# A nanobody against a histidine phosphotransfer domain

One histidine, which relays a phosphoryl group in signalling, gives the histidine-containing phosphotransfer (HPt) domain its name. The target here is an HPt domain-containing protein from Chitinophagaceae, and the binder is a nanobody. Every structure described, and every gain, loss or lack of change, is estimated by computation rather than measured.

Target sequence: MAGTNNYDLSLLEQLDDKSALLDVLDLFLKDTPEQVRQLALSTRAGEWESVSELAHKLKGSLSMLQAKSLVNQLASIEKTAKSAEDKTPIAGWVVEVEATFEVFRAELTKEVNMIRKEIG

Starting nanobody: QVQLQESGGGLVQPGGSLRLSCIASGRTFDIFLVGWFRQVPGKERTFVSGILWSGGNTYYVNSVKGRFTISRDRAKNTVYLQMNSLKPEDTAVYYCAALVSGGVALYWGQGTQVTVSS

A model of the two together, with the target as the first chain:
């Protein structure tokens, strides 16, 4: 009952087609781990434009899944990478994103597997 | 904010063809997916076809596969649904809908009537 809302599929479920839902979720699960990895690499390299761009892209994708905690952290990373004088908080925030994302990824993968079993 | 306008509906005989268009305006930069839905009076709106804006991946319900083709022209912010080999069961109001990145709801057009009758 740690009833954390790590994601909510209700927006994508408006497609009302489980095959289309699975294809979108599969694309998300295929692409976002590499984007998180690149976010971490770019942060360590001090490549702040890349950090801002990756955070923006991830934030947009995760918003459609209503992953509020990740969205809020990525918004802070994006803003700070783009415009703040002091970039030092970003490294810690990216570590938190990585950890939170792995939990989210595991939960979403389990959901996708359940949906796939439903259609056969 | 995104606004959608459908066109191209009409009356056609079984076996005929129609091409629907959906023009998006407003903040179209953030479009993630555009889809077509259809509704028969007294029934819920159902998914027909969709296209991912960036990658161009396409999706179809089984009953239209091989007969309908979805495409998009990103420069014109337009999505098309080419409907071939039309059947009476394709008769419905067809709606365009968009899902935008960062969005929490679908944006809907006003619909265009498609009638397939002899």
């Amino acid at each position: 009952m740690a009833g954390t809302n790590n994601y909510d599929l209700s927006l994508l479920e408006q497609l009302d087609d489980k095959s289309a839902l699975l294809d979108v979720l599969d694309l998300f699960l295929k692409d976002t781990p590499e984007q998180v990895r690149q976010l971490a690499l770019s942060t360590r390299a001090g490549e702040w434009e890349s950090v801002s761009e990756l955070a923006h892209k991830l934030k947009g994708s995760l918003s459609m899944l209503q992953a509020k905690s990740l969205v809020n952290q990525l918004a802070s990373i994006e803003k700070t990478a783009k415009s703040a004088e002091d970039k030092t908080p970003i490294a810690g925030w990216v570590v938190e994103v990585e950890a939170t994302f792995e939990v989210f990824r595991a939960e979403l993968t389990k959901e996708v597997n359940m949906i796939r079993k439903e259609i056969g | 904010q995104v606004q959608l306008q459908e066109s191209g509906g009409g009356l056609v005989q079984p076996g005929g063809s129609l091409r629907l268009s959906c023009i998006a305006s407003g903040r179209t930069f953030d479009i993630f997916l555009v889809g077509w839905f259809r509704q028969v009076p007294g029934k819920e709106r159902t998914f027909v076809s969709g296209i991912l804006w960036s990658g161009g991946n396409t999706y179809y319900v089984n009953s239209v596969k091989g007969r309908f083709t979805i495409s998009r022209d990103r420069a014109k912010n337009t999505v098309y649904l080419q409907m071939n080999s039309l059947k009476p069961e394709d008769t419905a109001v067809y709606y365009c809908a968009a899902l935008v990145s960062g969005g929490v709801a679908l944006y809907w057009g006003q619909g265009t009537q498609v009638t397939v009758s002899s």

Residues are numbered sequentially along each chain, without an antibody numbering scheme. All mutations are in the nanobody, and each mutant is built on and compared with the current lead, the best design so far. The starting design, which the model cannot place reliably on the target, is the first lead.

## The CDR3 and CDR2 loops

S101G with L106I, both in CDR3, is predicted to be damaging. One mutation removes a hydroxyl side chain and the other moves a branch point. Neither mutant nor lead has a trustworthy placement, so contacts cannot explain the loss.

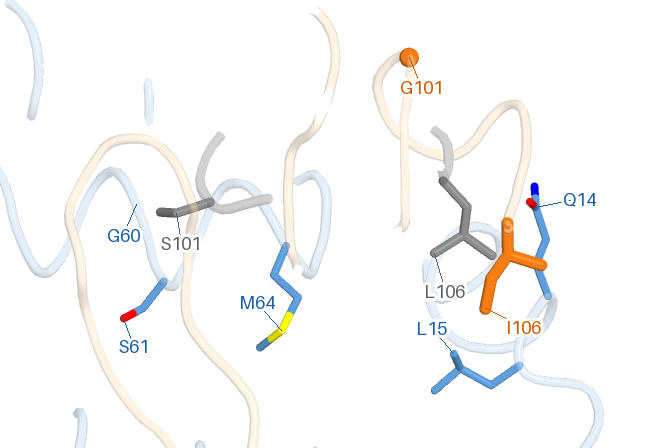
S101G and L106I near target Q14, L15, G60, S61 and M64, with old side chains gray, new ones orange and target residues blue. Throughout, dashed lines are the polar contacts of just the one model drawn; the text counts only contacts that most of the models share.

The mutant combining Y59S in CDR2 with S101R and V104Y in CDR3 is less likely to bind, by the model. It trims an aromatic ring from one loop and adds charge and bulk to the other, but its position on the target stays uncertain.

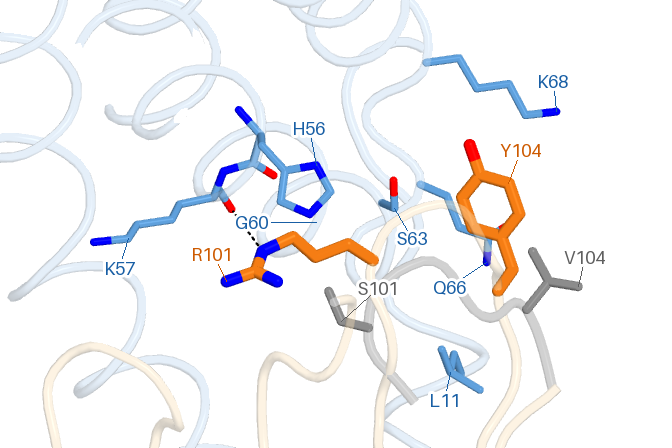
S101R and V104Y with target residues including H56, K57, G60, S63 and Q66.

V100T with G102L is expected to reduce affinity. This CDR3 pair adds a hydroxyl and replaces a flexible glycine, again without a dependable binding mode to interpret. The starting design remains the lead.

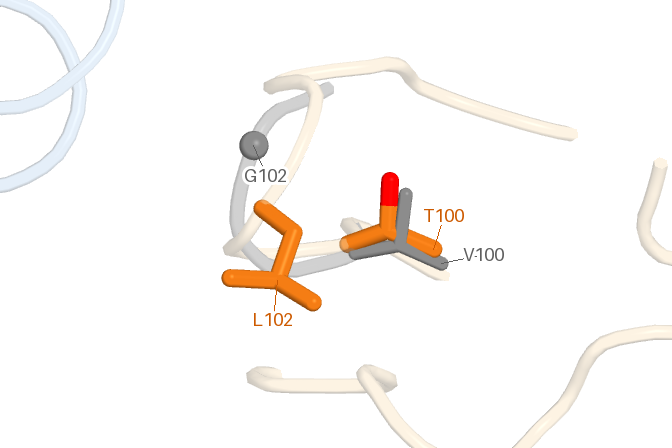
V100T and G102L, with the old binder laid onto the new pose and no target residue close enough to draw.

L52M with Y59H, both in CDR2, is predicted to stabilize the complex greatly, and this mutant becomes the lead. A defined interface appears. M52 lies against target D23, V24 and L27, while H59 hydrogen-bonds to target S19 and D23 and rests on A20. Flexible methionine plausibly suits the nonpolar stretch of this helix and histidine its polar end, though their contributions cannot be separated.

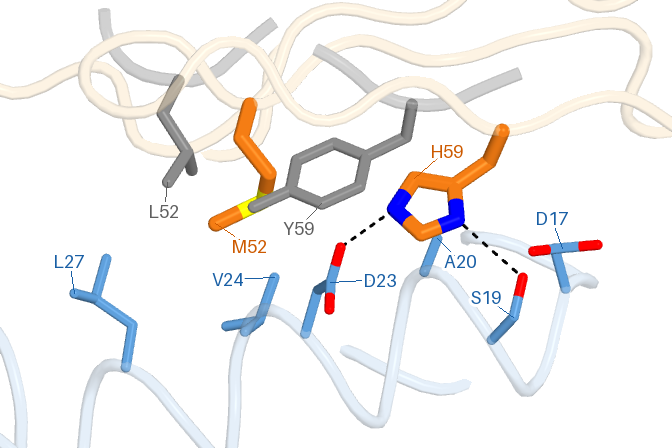
L52M and Y59H beside target S19, A20, D23, V24 and L27.

## CDR3, CDR1 and the helical face

G103E in CDR3 is predicted to be highly damaging. The glycine grazes target L11, S63 and M64, whereas the glutamate grazes only L11, and the nanobody's framework residue F47 loses target D16. The new charge finds no partner, and in this setting the loop may shift unfavorably.

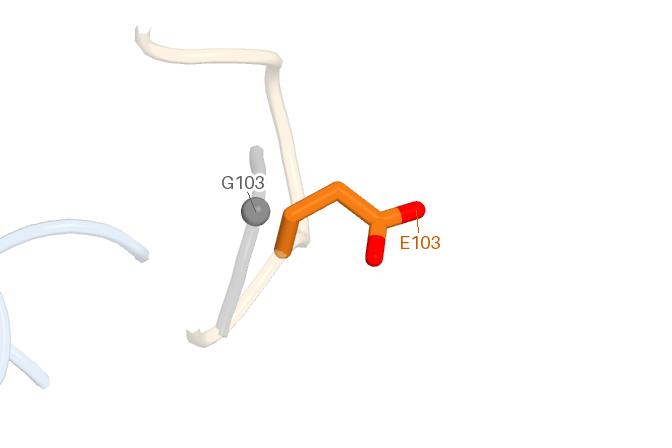
G103E, with no target residue close enough to draw.

Together, L99I, G102A and L106P are expected to reduce affinity sharply. In the lead, L99 nestles among target L11, L12, V24 and M64, L106 covers target L11 and Q14, and G102 makes a backbone-to-backbone hydrogen bond with target G60. The mutant has no reliable placement. All three replacements restrict the backbone, so CDR3 may no longer adopt its fitting shape.

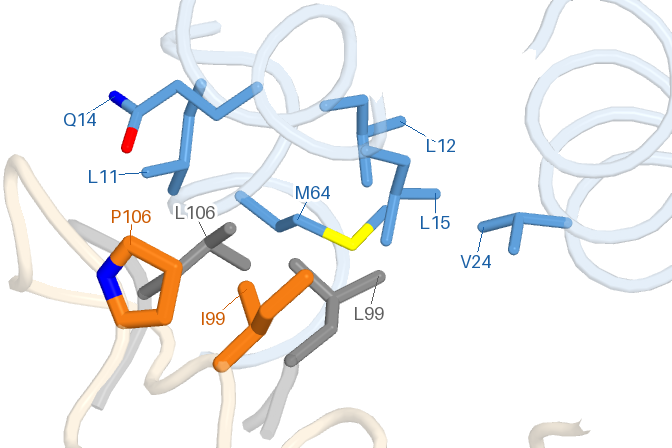
L99I and L106P near target L11, L12, Q14, L15, V24 and M64.

F32R in CDR1 is predicted to be advantageous and is carried forward. The phenylalanine contacts target V24 and M64, and the arginine keeps only M64, but the nanobody's S101 gains a hydrogen bond to the backbone of target G60. Arginine forms no salt bridge, so the benefit may come from letting CDR3 settle.

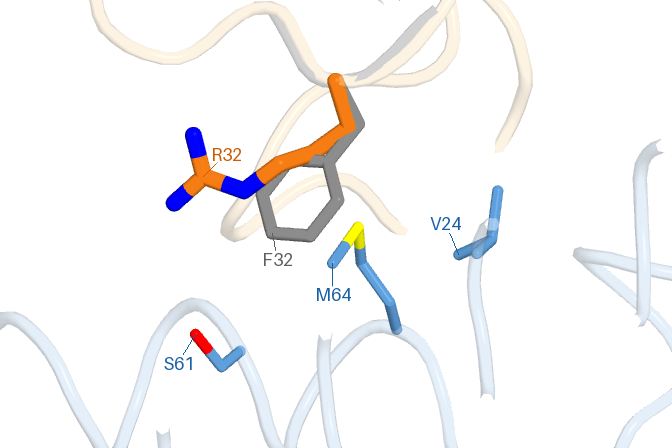
F32R beside target V24, S61 and M64.

S101F with G103E is predicted to destabilize the complex severely. F101 exchanges serine's hydrogen bonds to the backbone of target G60 and S61 for packing on those residues and K57, while E103 only brushes target L11 and M64. The nanobody's F37 and F47 gain contacts, but its R32 loses target M64 and its M52 loses target L27, suggesting a shifted fit.

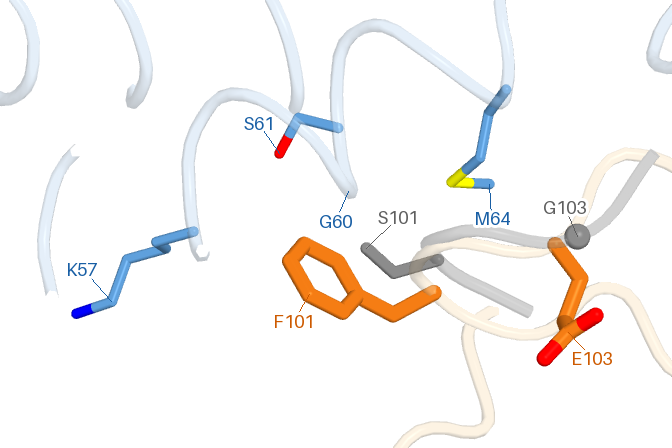
S101F and G103E near target K57, G60, S61 and M64.

G102F alone makes binding far less likely, by the model. The backbone bond from position 102 to target G60 disappears, as does the bond from the nanobody's S101 to G60. The ring merely skims target G60, S63 and M64, apparently offering little in return in this loop.

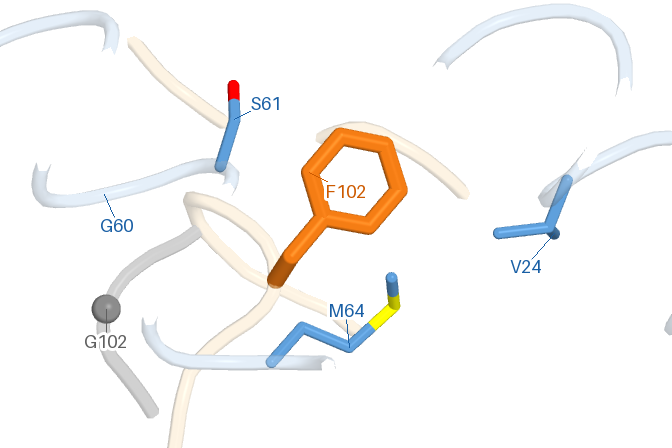
G102F near target V24, G60, S61 and M64, with the old binder laid onto the new pose.

The combination of R32V, S101F and G103E is expected to enhance affinity, and it takes over as lead. V32 touches target V24 where arginine touched M64. F101 again trades hydrogen bonds for packing on target K57, G60 and S61, E103 stays peripheral, and the nanobody's G102 loses its backbone bond. Only R32V separates this mutant from the earlier S101F and G103E mutant, so position 32 makes the difference. A small nonpolar side chain may leave room for F101 that arginine denies.

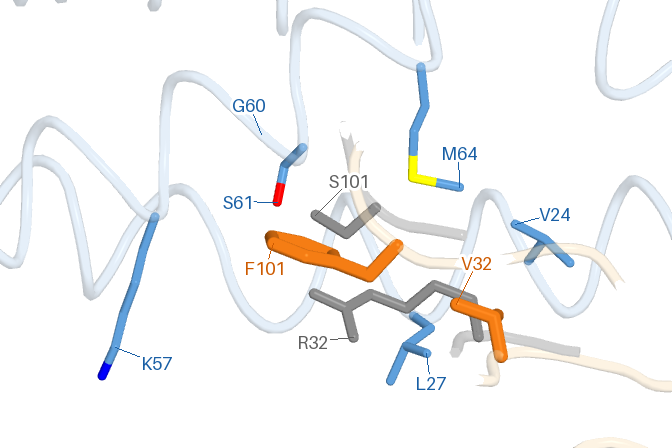
R32V and S101F with target V24, L27, K57, G60, S61 and M64.

## The leucine patch and its surroundings

G102Q with L106N is predicted to be very damaging. Glutamine, like the glycine before it, makes only glancing contact, now with target H56, G60 and S61. Asparagine gives up leucine's hold on target L11 and Q14, and the nanobody's L33, F37 and F47 lose contacts with target L15 or D16. A short polar residue is probably a poor cover for this leucine-rich patch.

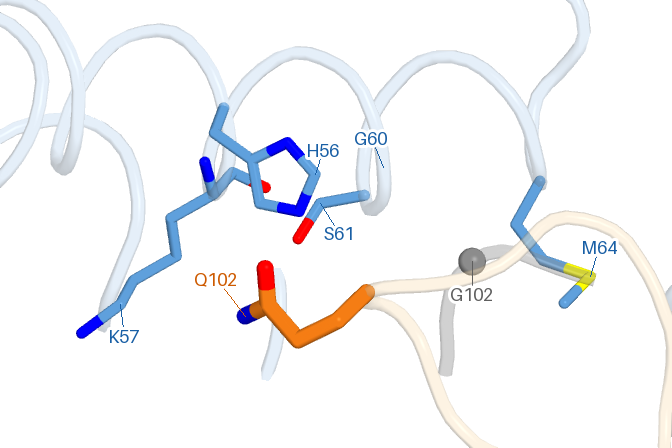
G102Q near target H56, K57, G60, S61 and M64.

A large drop in affinity is expected from L99Y. Tyrosine keeps target L11, L12 and M64, swaps V24 for L15 and hydrogen-bonds to the L11 backbone. Although other contacts form, the nanobody's F37 loses target L15 and its L106 loses target L11. The larger ring seems to displace neighbors that fit well around leucine.

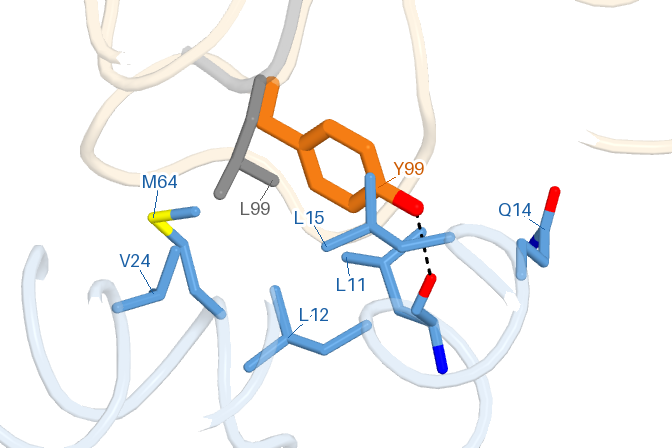
L99Y among target L11, L12, Q14, L15, V24 and M64.

With M52L, H59R and F101L, the nanobody is much less likely to bind, by the model. The lead's M52 packing on target D23 and V24, H59 bonds to target S19 and D23, and F101 packing around target G60 give way to an uncertain placement. Arginine could in principle pair with aspartate, but that does not rescue the combination, and no single mutation can be blamed.

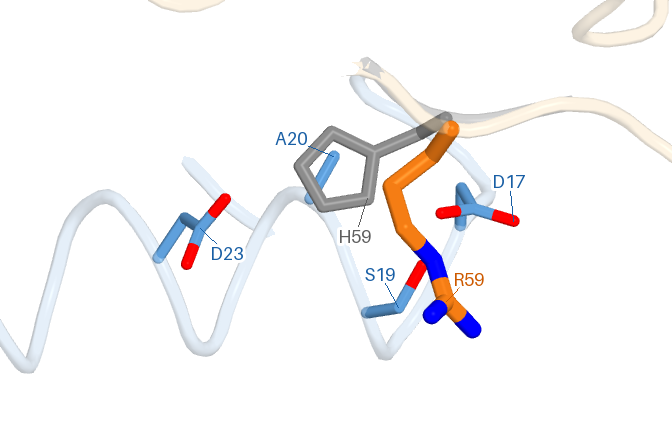
H59R near target D17, S19, A20 and D23, with the mutant laid onto the earlier design's pose.

## CDR3 between the histidine helix and the leucines

G102F with A105T is predicted to stabilize the complex, and both mutations are kept. Where glycine barely reaches the target, F102 lies on H56, K59 and G60 and restores the backbone bond to G60. Lacking a side chain, target G60 plausibly leaves a flat berth for a ring. The nanobody's V32 and F101 gain target M64 and its F47 gains L15, though F101 loses K57. T105, like alanine, only grazes target L11. The contrast with G102F alone could reflect A105T, the intervening mutations at 32, 101 and 103, or both.

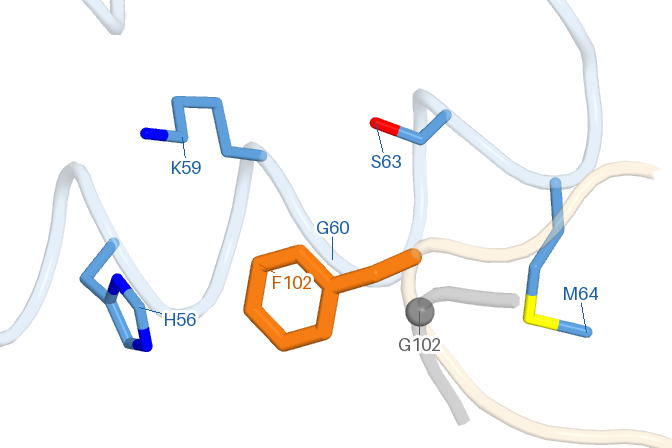
G102F against target H56, K59, G60, S63 and M64.

F102K with L106W is predicted to be strongly destabilizing. Lysine loses the ring's packing and the backbone bond, and only skirts target K57, G60 and S61, where nearby lysines may repel it. Tryptophan hydrogen-bonds to the target L11 backbone and packs on L15 instead of L11 and Q14. CDR2 also shifts, with H59 gaining a bond to target D17 but losing its packing on D23.

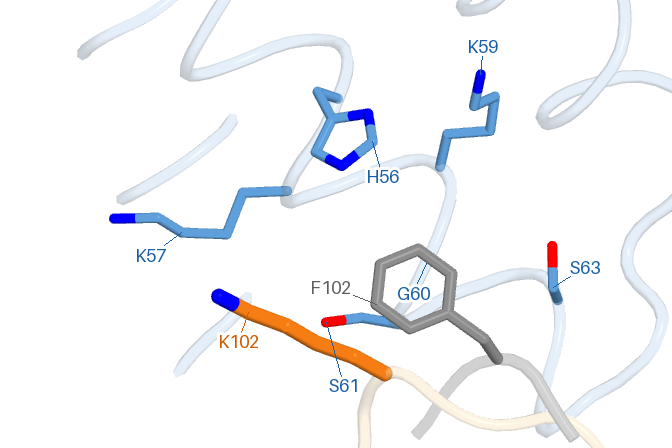
F102K near target H56, K57, K59, G60, S61 and S63.

L99M with L106N is expected to reduce affinity greatly. Both leucines that meet target L11 are replaced, and the model can no longer position the nanobody with confidence. Losing their shared nonpolar surface is a plausible cause.

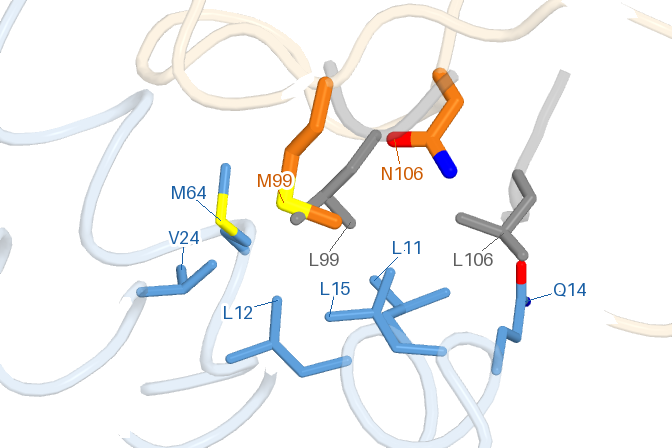
L99M and L106N near target L11, L12, Q14, L15, V24 and M64.

V104D with L106G is predicted to be severely damaging. Aspartate contacts target S63 in place of valine's Q66, and glycine keeps no lasting contact where leucine covered target L11 and Q14. The nanobody's F102 gains target K57, but its V32, F37 and F47 each lose a contact, suggesting a wider loosening.

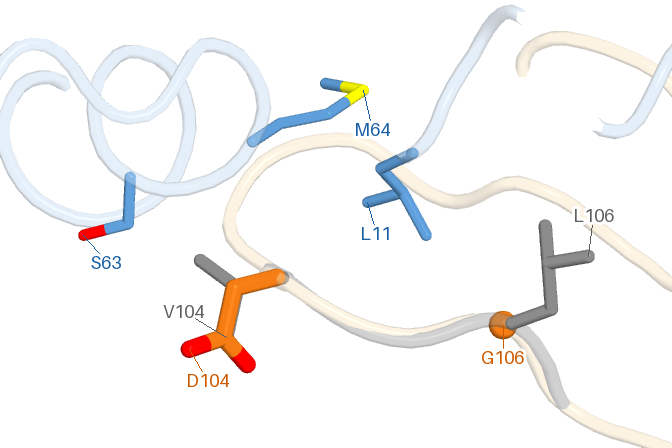
V104D and L106G near target L11, S63 and M64, with the old binder laid onto the new pose.

## The interface as a whole

The best design overall carries F32V, L52M, Y59H, S101F, G102F, G103E and A105T. It has a confidently modelled interface and is predicted to bind far better than the start.

Final nanobody: QVQLQESGGGLVQPGGSLRLSCIASGRTFDIVLVGWFRQVPGKERTFVSGIMWSGGNTHYVNSVKGRFTISRDRAKNTVYLQMNSLKPEDTAVYYCAALVFFEVTLYWGQGTQVTVSS

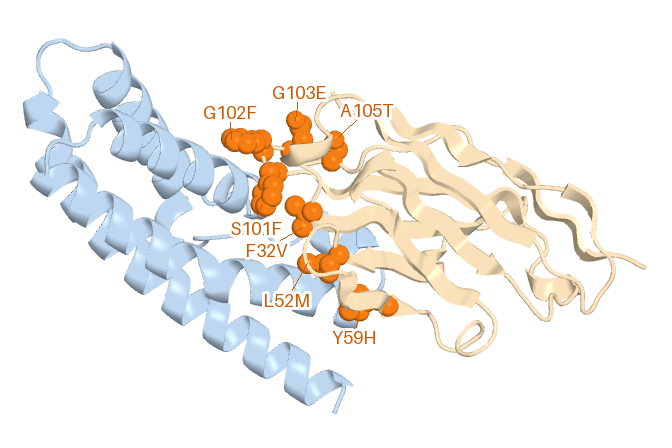
The final complex, with the target pale blue, the binder pale orange and side chains that differ from the start as orange spheres.

The predictions favor nonpolar cover for the target's leucine patch. The nanobody's L99 sits among target L11, L12, V24 and M64, its L106 covers L11 and Q14, and its framework F37 and F47 meet L15. Every mutant replacing either leucine fares worse, although L106 is never changed alone.

On the helix bearing target D23, the favored pairing is a flexible methionine at 52 and a hydrogen-bonding histidine at 59, supported by the nanobody's N57, which also bonds to D23. Around target H56 and G60, the model prefers aromatic rings at 101 and 102 with a backbone bond to G60, accompanied by a small nonpolar residue at 32. The nanobody's V104 adds contact with target Q66.

The predictions argue against tyrosine at 99, combinations that put lysine or glutamine at 102, and arginine at 32 alongside F101 and E103. They also discourage judging a side chain apart from its neighbors, since F101, F102 and E103 each appear in both a damaging mutant and the final design.